Fitting a nanobody to the molybdopterin synthase sulfur carrier subunit

How does a binder cover an exposed hydrophobic patch while also satisfying the charged side chains and backbone groups around it? This site on the molybdopterin synthase sulfur carrier subunit poses that problem, with nonpolar residues on its strands, charges along its rim and a glycine-rich tail alongside. Every structure here is computed, and every effect comes from comparing predicted interfaces rather than from measurement.

The target sequence is: MKRLTVKWFAAYRDATGVTEESVETAAATTADLFAEMTERHPALGGYRRALVAINNEMKDWAAGIGDGDEVLFFPPVAGG

The starting nanobody is: QVQLVEYGGGSVQAGGYLRLSCVASGSTISDYYFGWYRQAPGKERELVASILSDGDTIYADSVKGRFTISRDNAKNTVYLQMNSLKPEDTAVYYCAAEHEYNPDDHYWGQGTQVTVSS

In silico complex, binder last:
């Protein structure tokens, strides 16, 4: 089990109702973590193309997560 | 209705620097988060750096340590300082903004070309 901080911005903050939360998880990757968080916050189920950052550096969905990480989920700017 | 205009693109030699500006008009920017995106020919547009409404910054791995995003809300302007430029940084750079509480309120600039010669 790892303990890490999950942070939510913009539409994801609105869907979860919080700006951050402490999470204990066995998830190994950013993708596995997001899936677990969607179970805790069902409103996230309507969102797709999120971006993820670990400790303020953008990562892909296969990136590993570690104890003490700060993981941020946020949307890219829409349109374009 | 917000408009975004990018300034500061151009041609430089590898190892050089450029500073891009994104000037917003039509509204204050304090509730908007911004991103600089880039698109090279034949590639998909990618986020390079983002600055959130609280000032927090996020960088793509490929530019971390070389690029710095910043904002000056009083001047309605967001900047991208680009140091140690590489030919791989060649792209059209776009400024984009979205209201953190209203995703329908988003805007894109027209883009500015950055060309880095070896």
């Amino acid at each position: 089990m790892k303990r890490l901080t999950v942070k939510w911005f913009a539409a994801y903050r609105d869907a979860t109702g919080v700006t951050e939360e402490s999470v204990e998880t066995a998830a190994a990757t950013t993708a596995d973590l997001f899936a677990e968080m969607t179970e805790r916050h069902p409103a996230l189920g309507g969102y797709r193309r999120a971006l993820v950052a670990i400790n303020n550096e953008m990562k892909d969905w296969a990136a590993g997560i570690g104890d003490g990480d700060e993981v941020l989920f946020f949307p890219p700017v829409a349109g374009g | 209705q917000v408009q975004l205009v990018e300034y500061g693109g151009g041609s430089v030699q590898a190892g050089g620097y450029l500073r891009l500006s994104c000037v917003a008009s039509g509204s204050t920017i304090s509730d908007y988060y911004f991103g600089w995106y880039r698109q090279a020919p034949g590639k998909e547009r990618e986020l390079v750096a983002s600055i959130l409404s609280d000032g927090d910054t996020i960088y793509a791995d490929s530019v971390k340590g070389r690029f710095t995003i910043s904002r000056d809300n009083a001047k309605n302007t967001v900047y991208l300082q680009m140091n140690s430029l590489k030919p791989e940084d060649t792209a059209v750079y776009y400024c984009a903004a979205e209201h953190e509480y209203n995703p329908d309120d988003h805007y894109w600039g027209q883009g500015t070309q950055v060309t880095v010669s070896s």

Numbering runs sequentially along each chain, not by an antibody scheme. In the starting model, the nanobody's Y33, in the CDR1 loop, lies against target F9, A10 and V77. CDR2 covers target F9, M58, L72 and F74, CDR3 reaches target R13, and framework residues join CDR3 in holding the tail. Each mutant is made from the current lead, the best design so far, and compared with it.

We begin in CDR3 with Y to M at position 101, which is predicted to diminish binding sharply. The tyrosine rests against target R13, whereas methionine only grazes R13 and D14, and the backbone hydrogen bond between binder E100 and R13 disappears. A flat ring may support the arginine better than a flexible chain does.

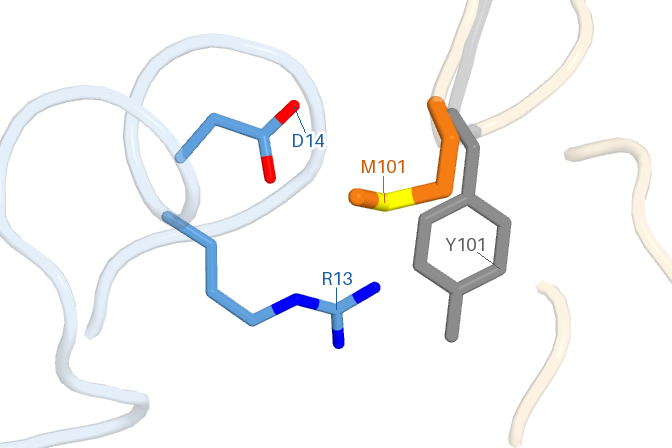
Y to M at position 101 beside target R13 and D14, with the old side chain gray, the new one orange and target residues blue. Only one of the repeated predictions is pictured each time, with dashes for its possible hydrogen bonds; a bond that most other predictions lack is treated as absent in the text.

The next mutant combines L to N at position 52 in CDR2 with Y to F at position 101 and Y to N at position 107 in CDR3. It is predicted to diminish binding greatly. In the current lead, L52 touches target F9, Y101 meets target R13, and Y107 brushes target V77. The mutant cannot be placed reliably, so there are no new contacts to read. A polar amide beside F9 is a plausible cost, but no substitution can be singled out.

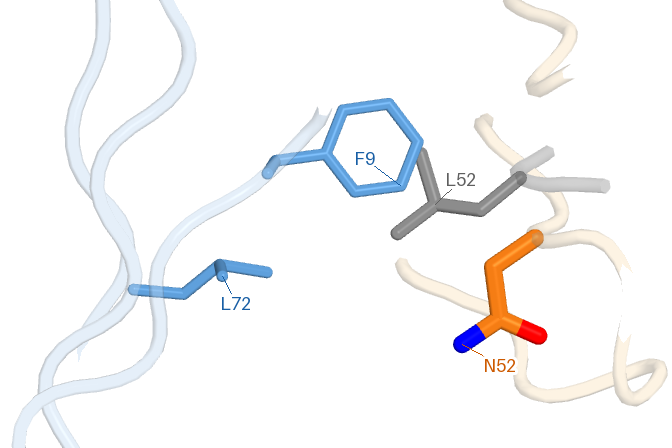
L to N at position 52, with target F9 and L72.

Y to R at position 101 is predicted to diminish binding. Unlike the tyrosine, the arginine finds no lasting partner, and binder E100 again loses its backbone hydrogen bond with target R13. A positive side chain is probably a poor neighbour for R13, though the larger loss with neutral methionine shows that charge is not the whole explanation.

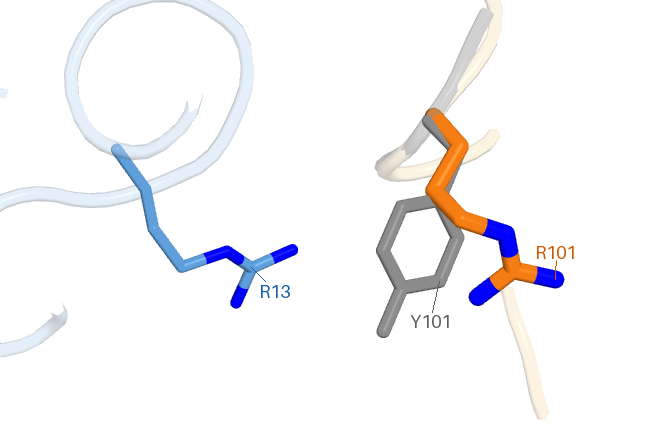
Y to R at position 101, with target R13.

In CDR1, Y to W at position 33 is predicted to diminish binding severely. The tyrosine fits among target F9, A10 and V77 and hydrogen bonds to the backbone of P75. With tryptophan, no dependable arrangement of the complex emerges. The larger ring may not fit, but that remains an inference.

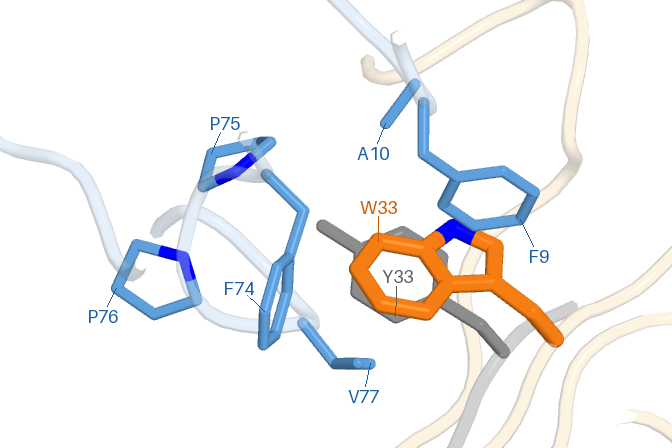
Y to W at position 33, with target F9, A10, F74 and P75 to V77.

A smaller residue at the same site, Y to V at position 33, is also predicted to diminish binding severely. The placement is again uncertain. Valine is hydrophobic but probably too short to span the surface that tyrosine covers, so these two mutants suggest that size and shape matter here.

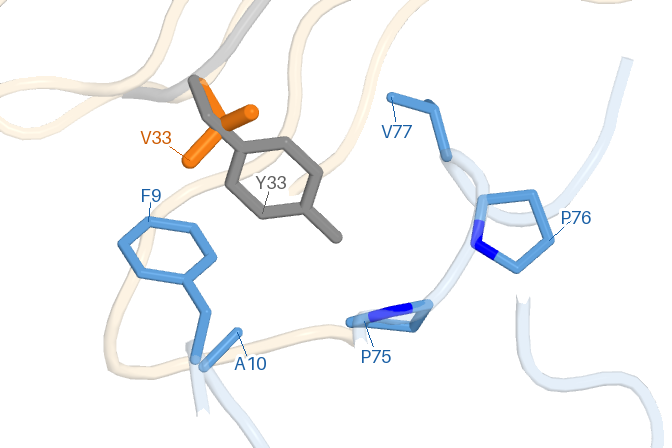
Y to V at position 33, laid onto the earlier design's pose, with target F9, A10 and P75 to V77.

Now take Y to F at position 33 together with two CDR2 substitutions, L to F at position 52 and Y to W at position 59. The combination is predicted to boost binding and becomes the current lead. F33 gives up the hydrogen bond to target P75 but lies against that proline as well as F9, A10 and V77. F52 extends beyond target F9 to L72 and F74. W59 keeps the backbone pairing with target N56 and M58 and adds contact with N56 and E57.

Other contacts shift too: binder Y37 gains target G80, for example, while binder L47 loses target F74. Broader aromatic coverage plausibly explains the gain, although we cannot divide the credit. We do learn that the hydroxyl at position 33 is dispensable in this combination.

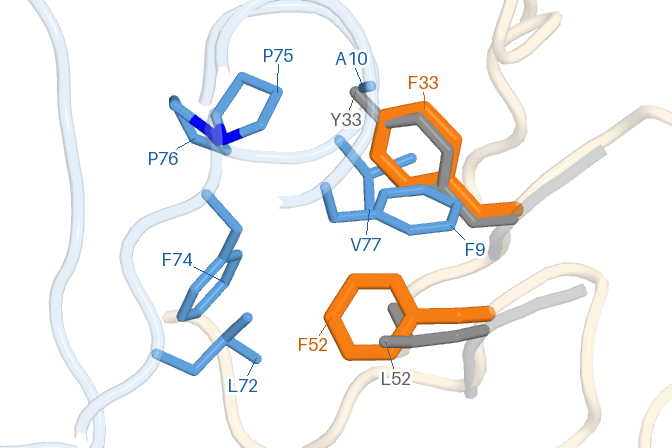
Y to F at position 33 and L to F at position 52, with target F9, A10, L72, F74 and P75 to V77.

Shortening a CDR3 acid, E to D at position 100, leaves predicted binding essentially unchanged. The glutamate touches target F9 and forms a salt bridge with R13, while aspartate only skims A10, A11, R13 and D14. The salt bridge apparently contributes little here, perhaps because water competes for both charges. The current lead keeps E100.

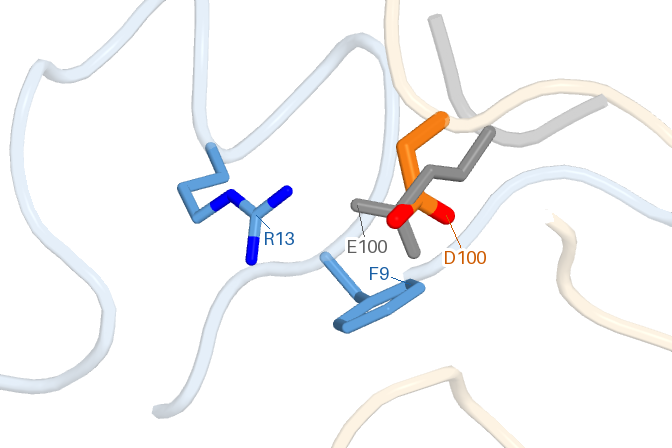
E to D at position 100, with target F9 and R13.

In CDR2, D to T at position 56 is predicted to boost binding, and it is carried forward. The aspartate makes a salt bridge with target K7 and a hydrogen bond with target N56. Threonine trades these for contact with target F9. Binder E100 regains its backbone hydrogen bond with target R13 and Y101 settles against that arginine, while binder F33 and E100 leave F9, and F52 leaves target L72. A small neutral residue may be easier than a carboxylate to strip of water beside the hydrophobic patch.

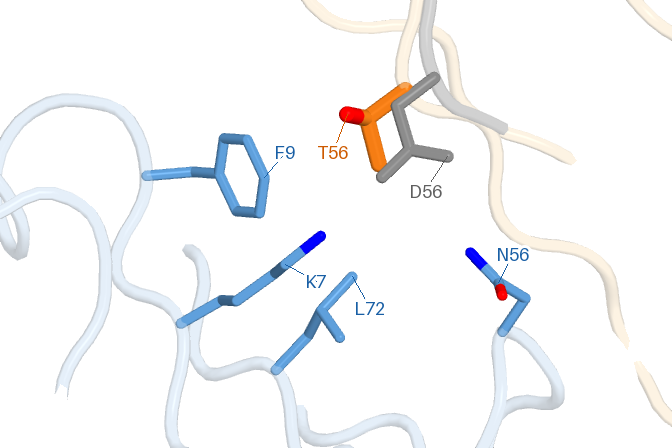
D to T at position 56, with target K7, F9, N56 and L72.

From this new lead, T to K at position 56 is predicted to diminish binding. The lysine forms a salt bridge with target E70 and touches L72, but it gives up F9 and brings its charge near target K7. Repulsion and the lost contact seem to outweigh the gains. Both charged residues tried here make a salt bridge, yet both fare worse than threonine.

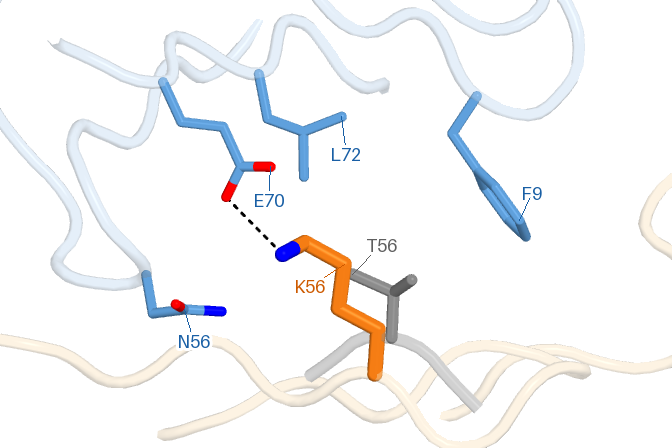
T to K at position 56, with target F9, N56, E70 and L72.

One residue along, T to A at position 57 makes little difference to predicted binding. Both residues hydrogen bond to target N56 through their backbone, which needs no particular side chain. T57 stays.

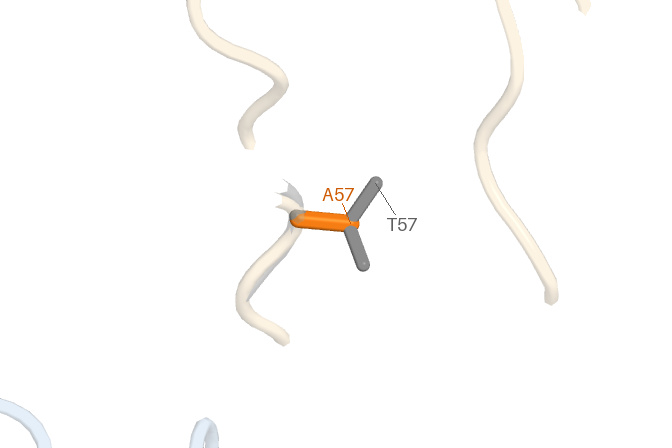
T to A at position 57, with no target residue near enough to draw.

Consider F to S at position 33 with two CDR3 substitutions, A to S at position 97 and E to D at position 98. Together they are predicted to diminish binding sharply. Where F33 covers target A10, P75 and V77, serine scarcely reaches V77. Position 97 remains marginal, and D98 keeps the hydrogen bond to the backbone of target A78 while touching V77. The missing ring is the likeliest cause, though it is not tested alone.

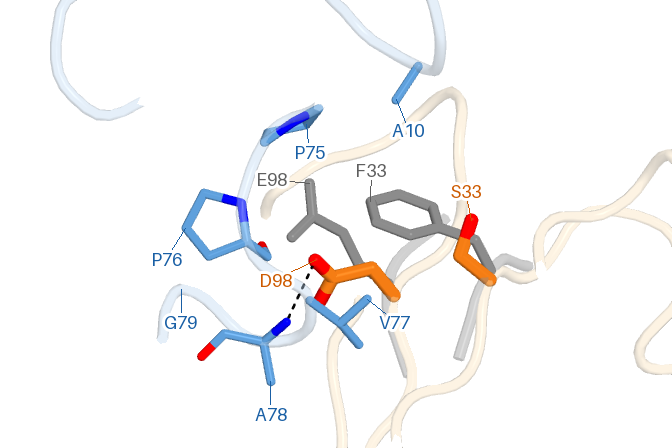
E to D at position 98 and F to S at position 33, with target A10 and P75 to G79.

A charge reversal, E to R at position 100, is predicted to diminish binding. In the current lead, the glutamate hydrogen bonds with target A10 and R13 and forms a salt bridge with R13. Arginine replaces these with a like charge near R13, and binder Y101 loses its contact there. Since aspartate is tolerated in an earlier lead without the bridge, repulsion is a likelier explanation than the missing ion pair.

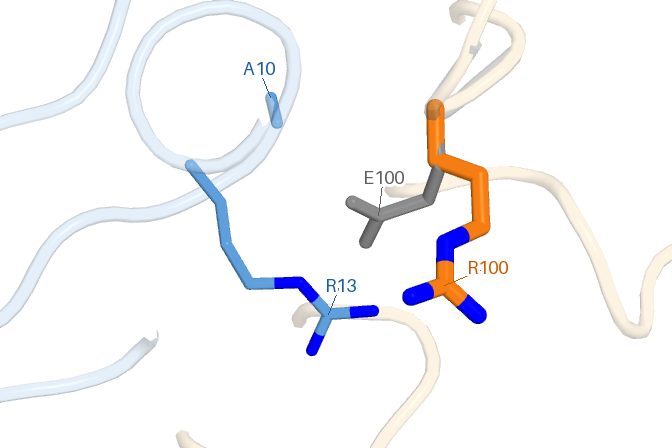
E to R at position 100, with target A10 and R13.

Another mutant carries F to E at position 33, T to Y at position 57 and A to Y at position 97, and is predicted to diminish binding greatly. E33 retains only a faint touch on target A10. Y57 keeps the backbone hydrogen bond to target N56, and Y97 hardly meets target V77. Hydrogen bonds from binder R45 to target G80 and from binder E100 to target R13 also vanish. An acid probably suits the nonpolar surroundings of position 33 poorly, but added bulk at 97 could contribute.

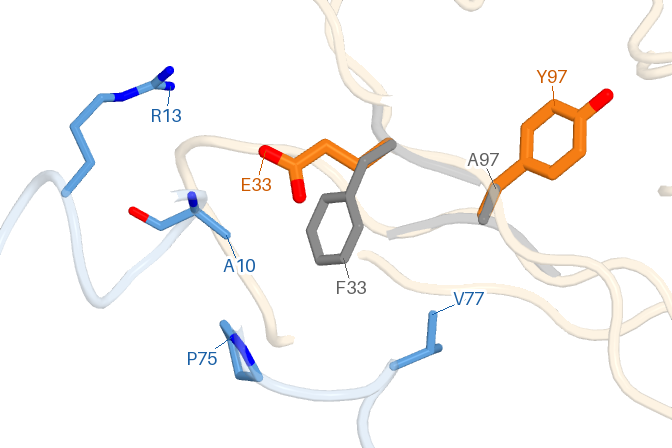
F to E at position 33 and A to Y at position 97, with target A10, R13, P75 and V77.

Combining F to R at position 33, F to L at position 52 and Y to R at position 107 is predicted to diminish binding steeply. R33 lies along target F9, P75 and V77 and hydrogen bonds to the backbone of P75 and P76. L52 keeps target F9 but loses F74, and position 107 has no stable partner before or after. Binder T56 also loses target F9, and I58 loses target A53 and N56. The new hydrogen bonds may not repay the thinner CDR2 contact and the cost of burying a charge.

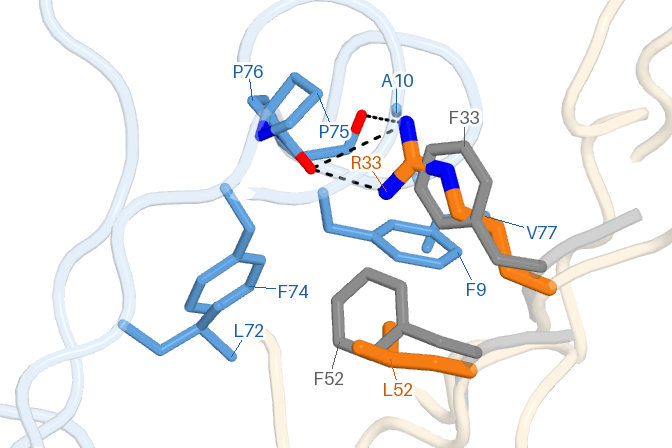
F to R at position 33 and F to L at position 52, with target F9, A10, L72, F74 and P75 to V77.

With T to L at position 57, predicted binding holds about level. The backbone hydrogen bond to target N56 persists, as it does with alanine and tyrosine, which supports the view that this position works through its main chain. The current lead is unchanged.

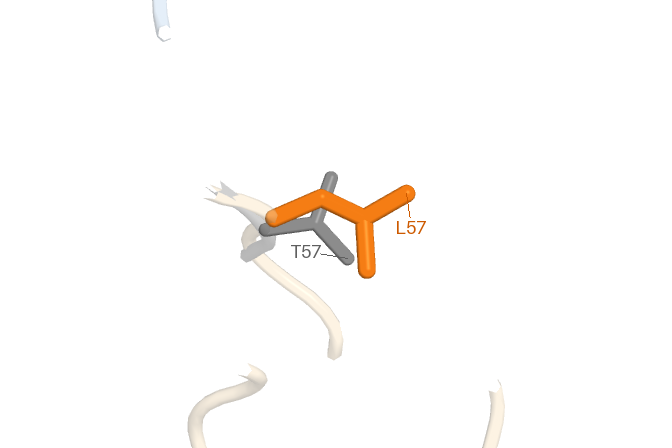
T to L at position 57, with no target residue within drawing range.

Trimming a CDR2 side chain, I to V at position 58, is predicted to boost binding, and this mutant becomes the current lead. Valine keeps the contacts with target A53, N56, M58 and F74 and drops the one with L72. The contacts alone do not explain the gain, though the smaller residue may sit more easily in a tight space.

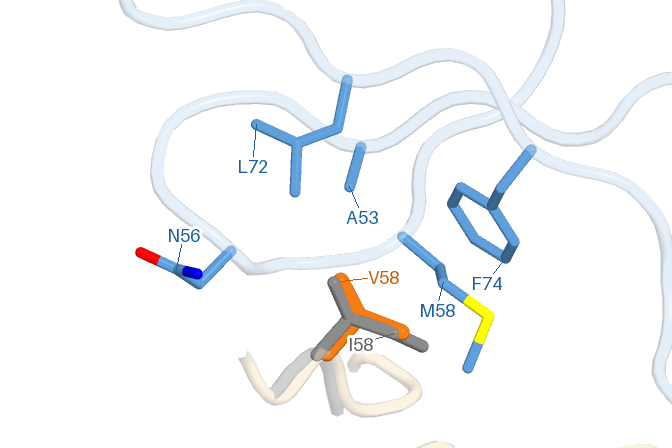
I to V at position 58, with target A53, N56, M58, L72 and F74.

F to Q at position 34 in CDR1, joined by F to I at position 52 and Y to R at position 107, is predicted to diminish binding sharply. Positions 34 and 107 make no consistent target contact in either design. I52 touches target F9 but no longer F74. Binder T56 loses F9, and binder R45 and E100 lose hydrogen bonds to target G80 and R13, respectively. The loss of F74 echoes the leucine mutant, although replacing F34 may also disturb the nanobody's own core.

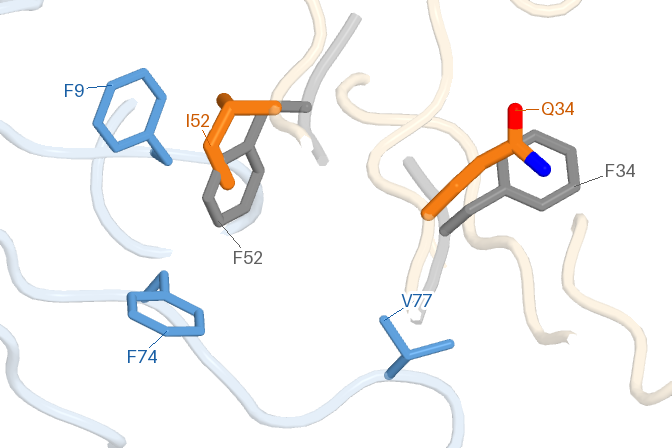
F to I at position 52 and F to Q at position 34, with target F9, F74 and V77.

The best design overall carries Y to F at position 33, L to F at position 52, D to T at position 56, I to V at position 58 and Y to W at position 59. Together these are predicted to boost binding greatly over the start, and the interface is modelled with confidence.

Its sequence is: QVQLVEYGGGSVQAGGYLRLSCVASGSTISDYFFGWYRQAPGKERELVASIFSDGTTVWADSVKGRFTISRDNAKNTVYLQMNSLKPEDTAVYYCAAEHEYNPDDHYWGQGTQVTVSS

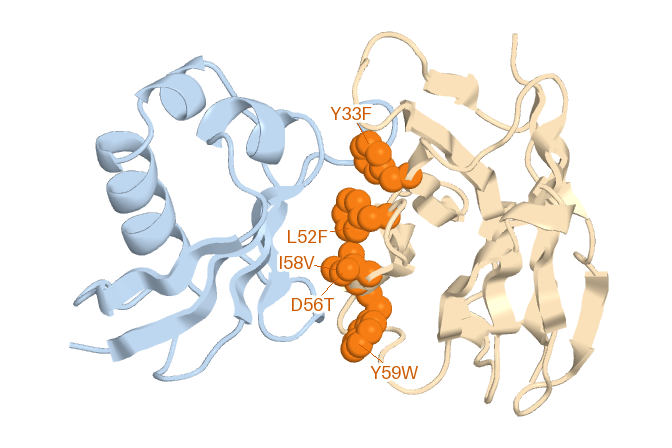
The whole final complex, with the target pale blue, the binder pale orange and the side chains that differ from the start as orange spheres.

The predictions favor a binder that covers this target's hydrophobic patch with uncharged side chains of well-matched size. They prefer a single aromatic ring at position 33 against target A10, P75 and V77, threonine at 56 beside target F9, and a compact valine at 58 over target A53, M58 and F74. Phenylalanine at 52, spanning target F9 and F74, and tryptophan at 59, along target N56 and E57, belong to the favored set, though neither is tested alone. Position 57 contributes its backbone and accepts varied side chains.

At the rim, the predictions favor tyrosine at 101 and an acid at 100 near target R13. Binder Y37, R45, E98 and W108 hold the target's tail in the model, but their individual worth is untested. The choices to avoid are tryptophan or valine at 33, a charge of either sign at 56, arginine at 100, and methionine or arginine at 101. On the weaker evidence of combined substitutions, the predictions also disfavor polar or charged residues at 33 and the loss of the ring at 52.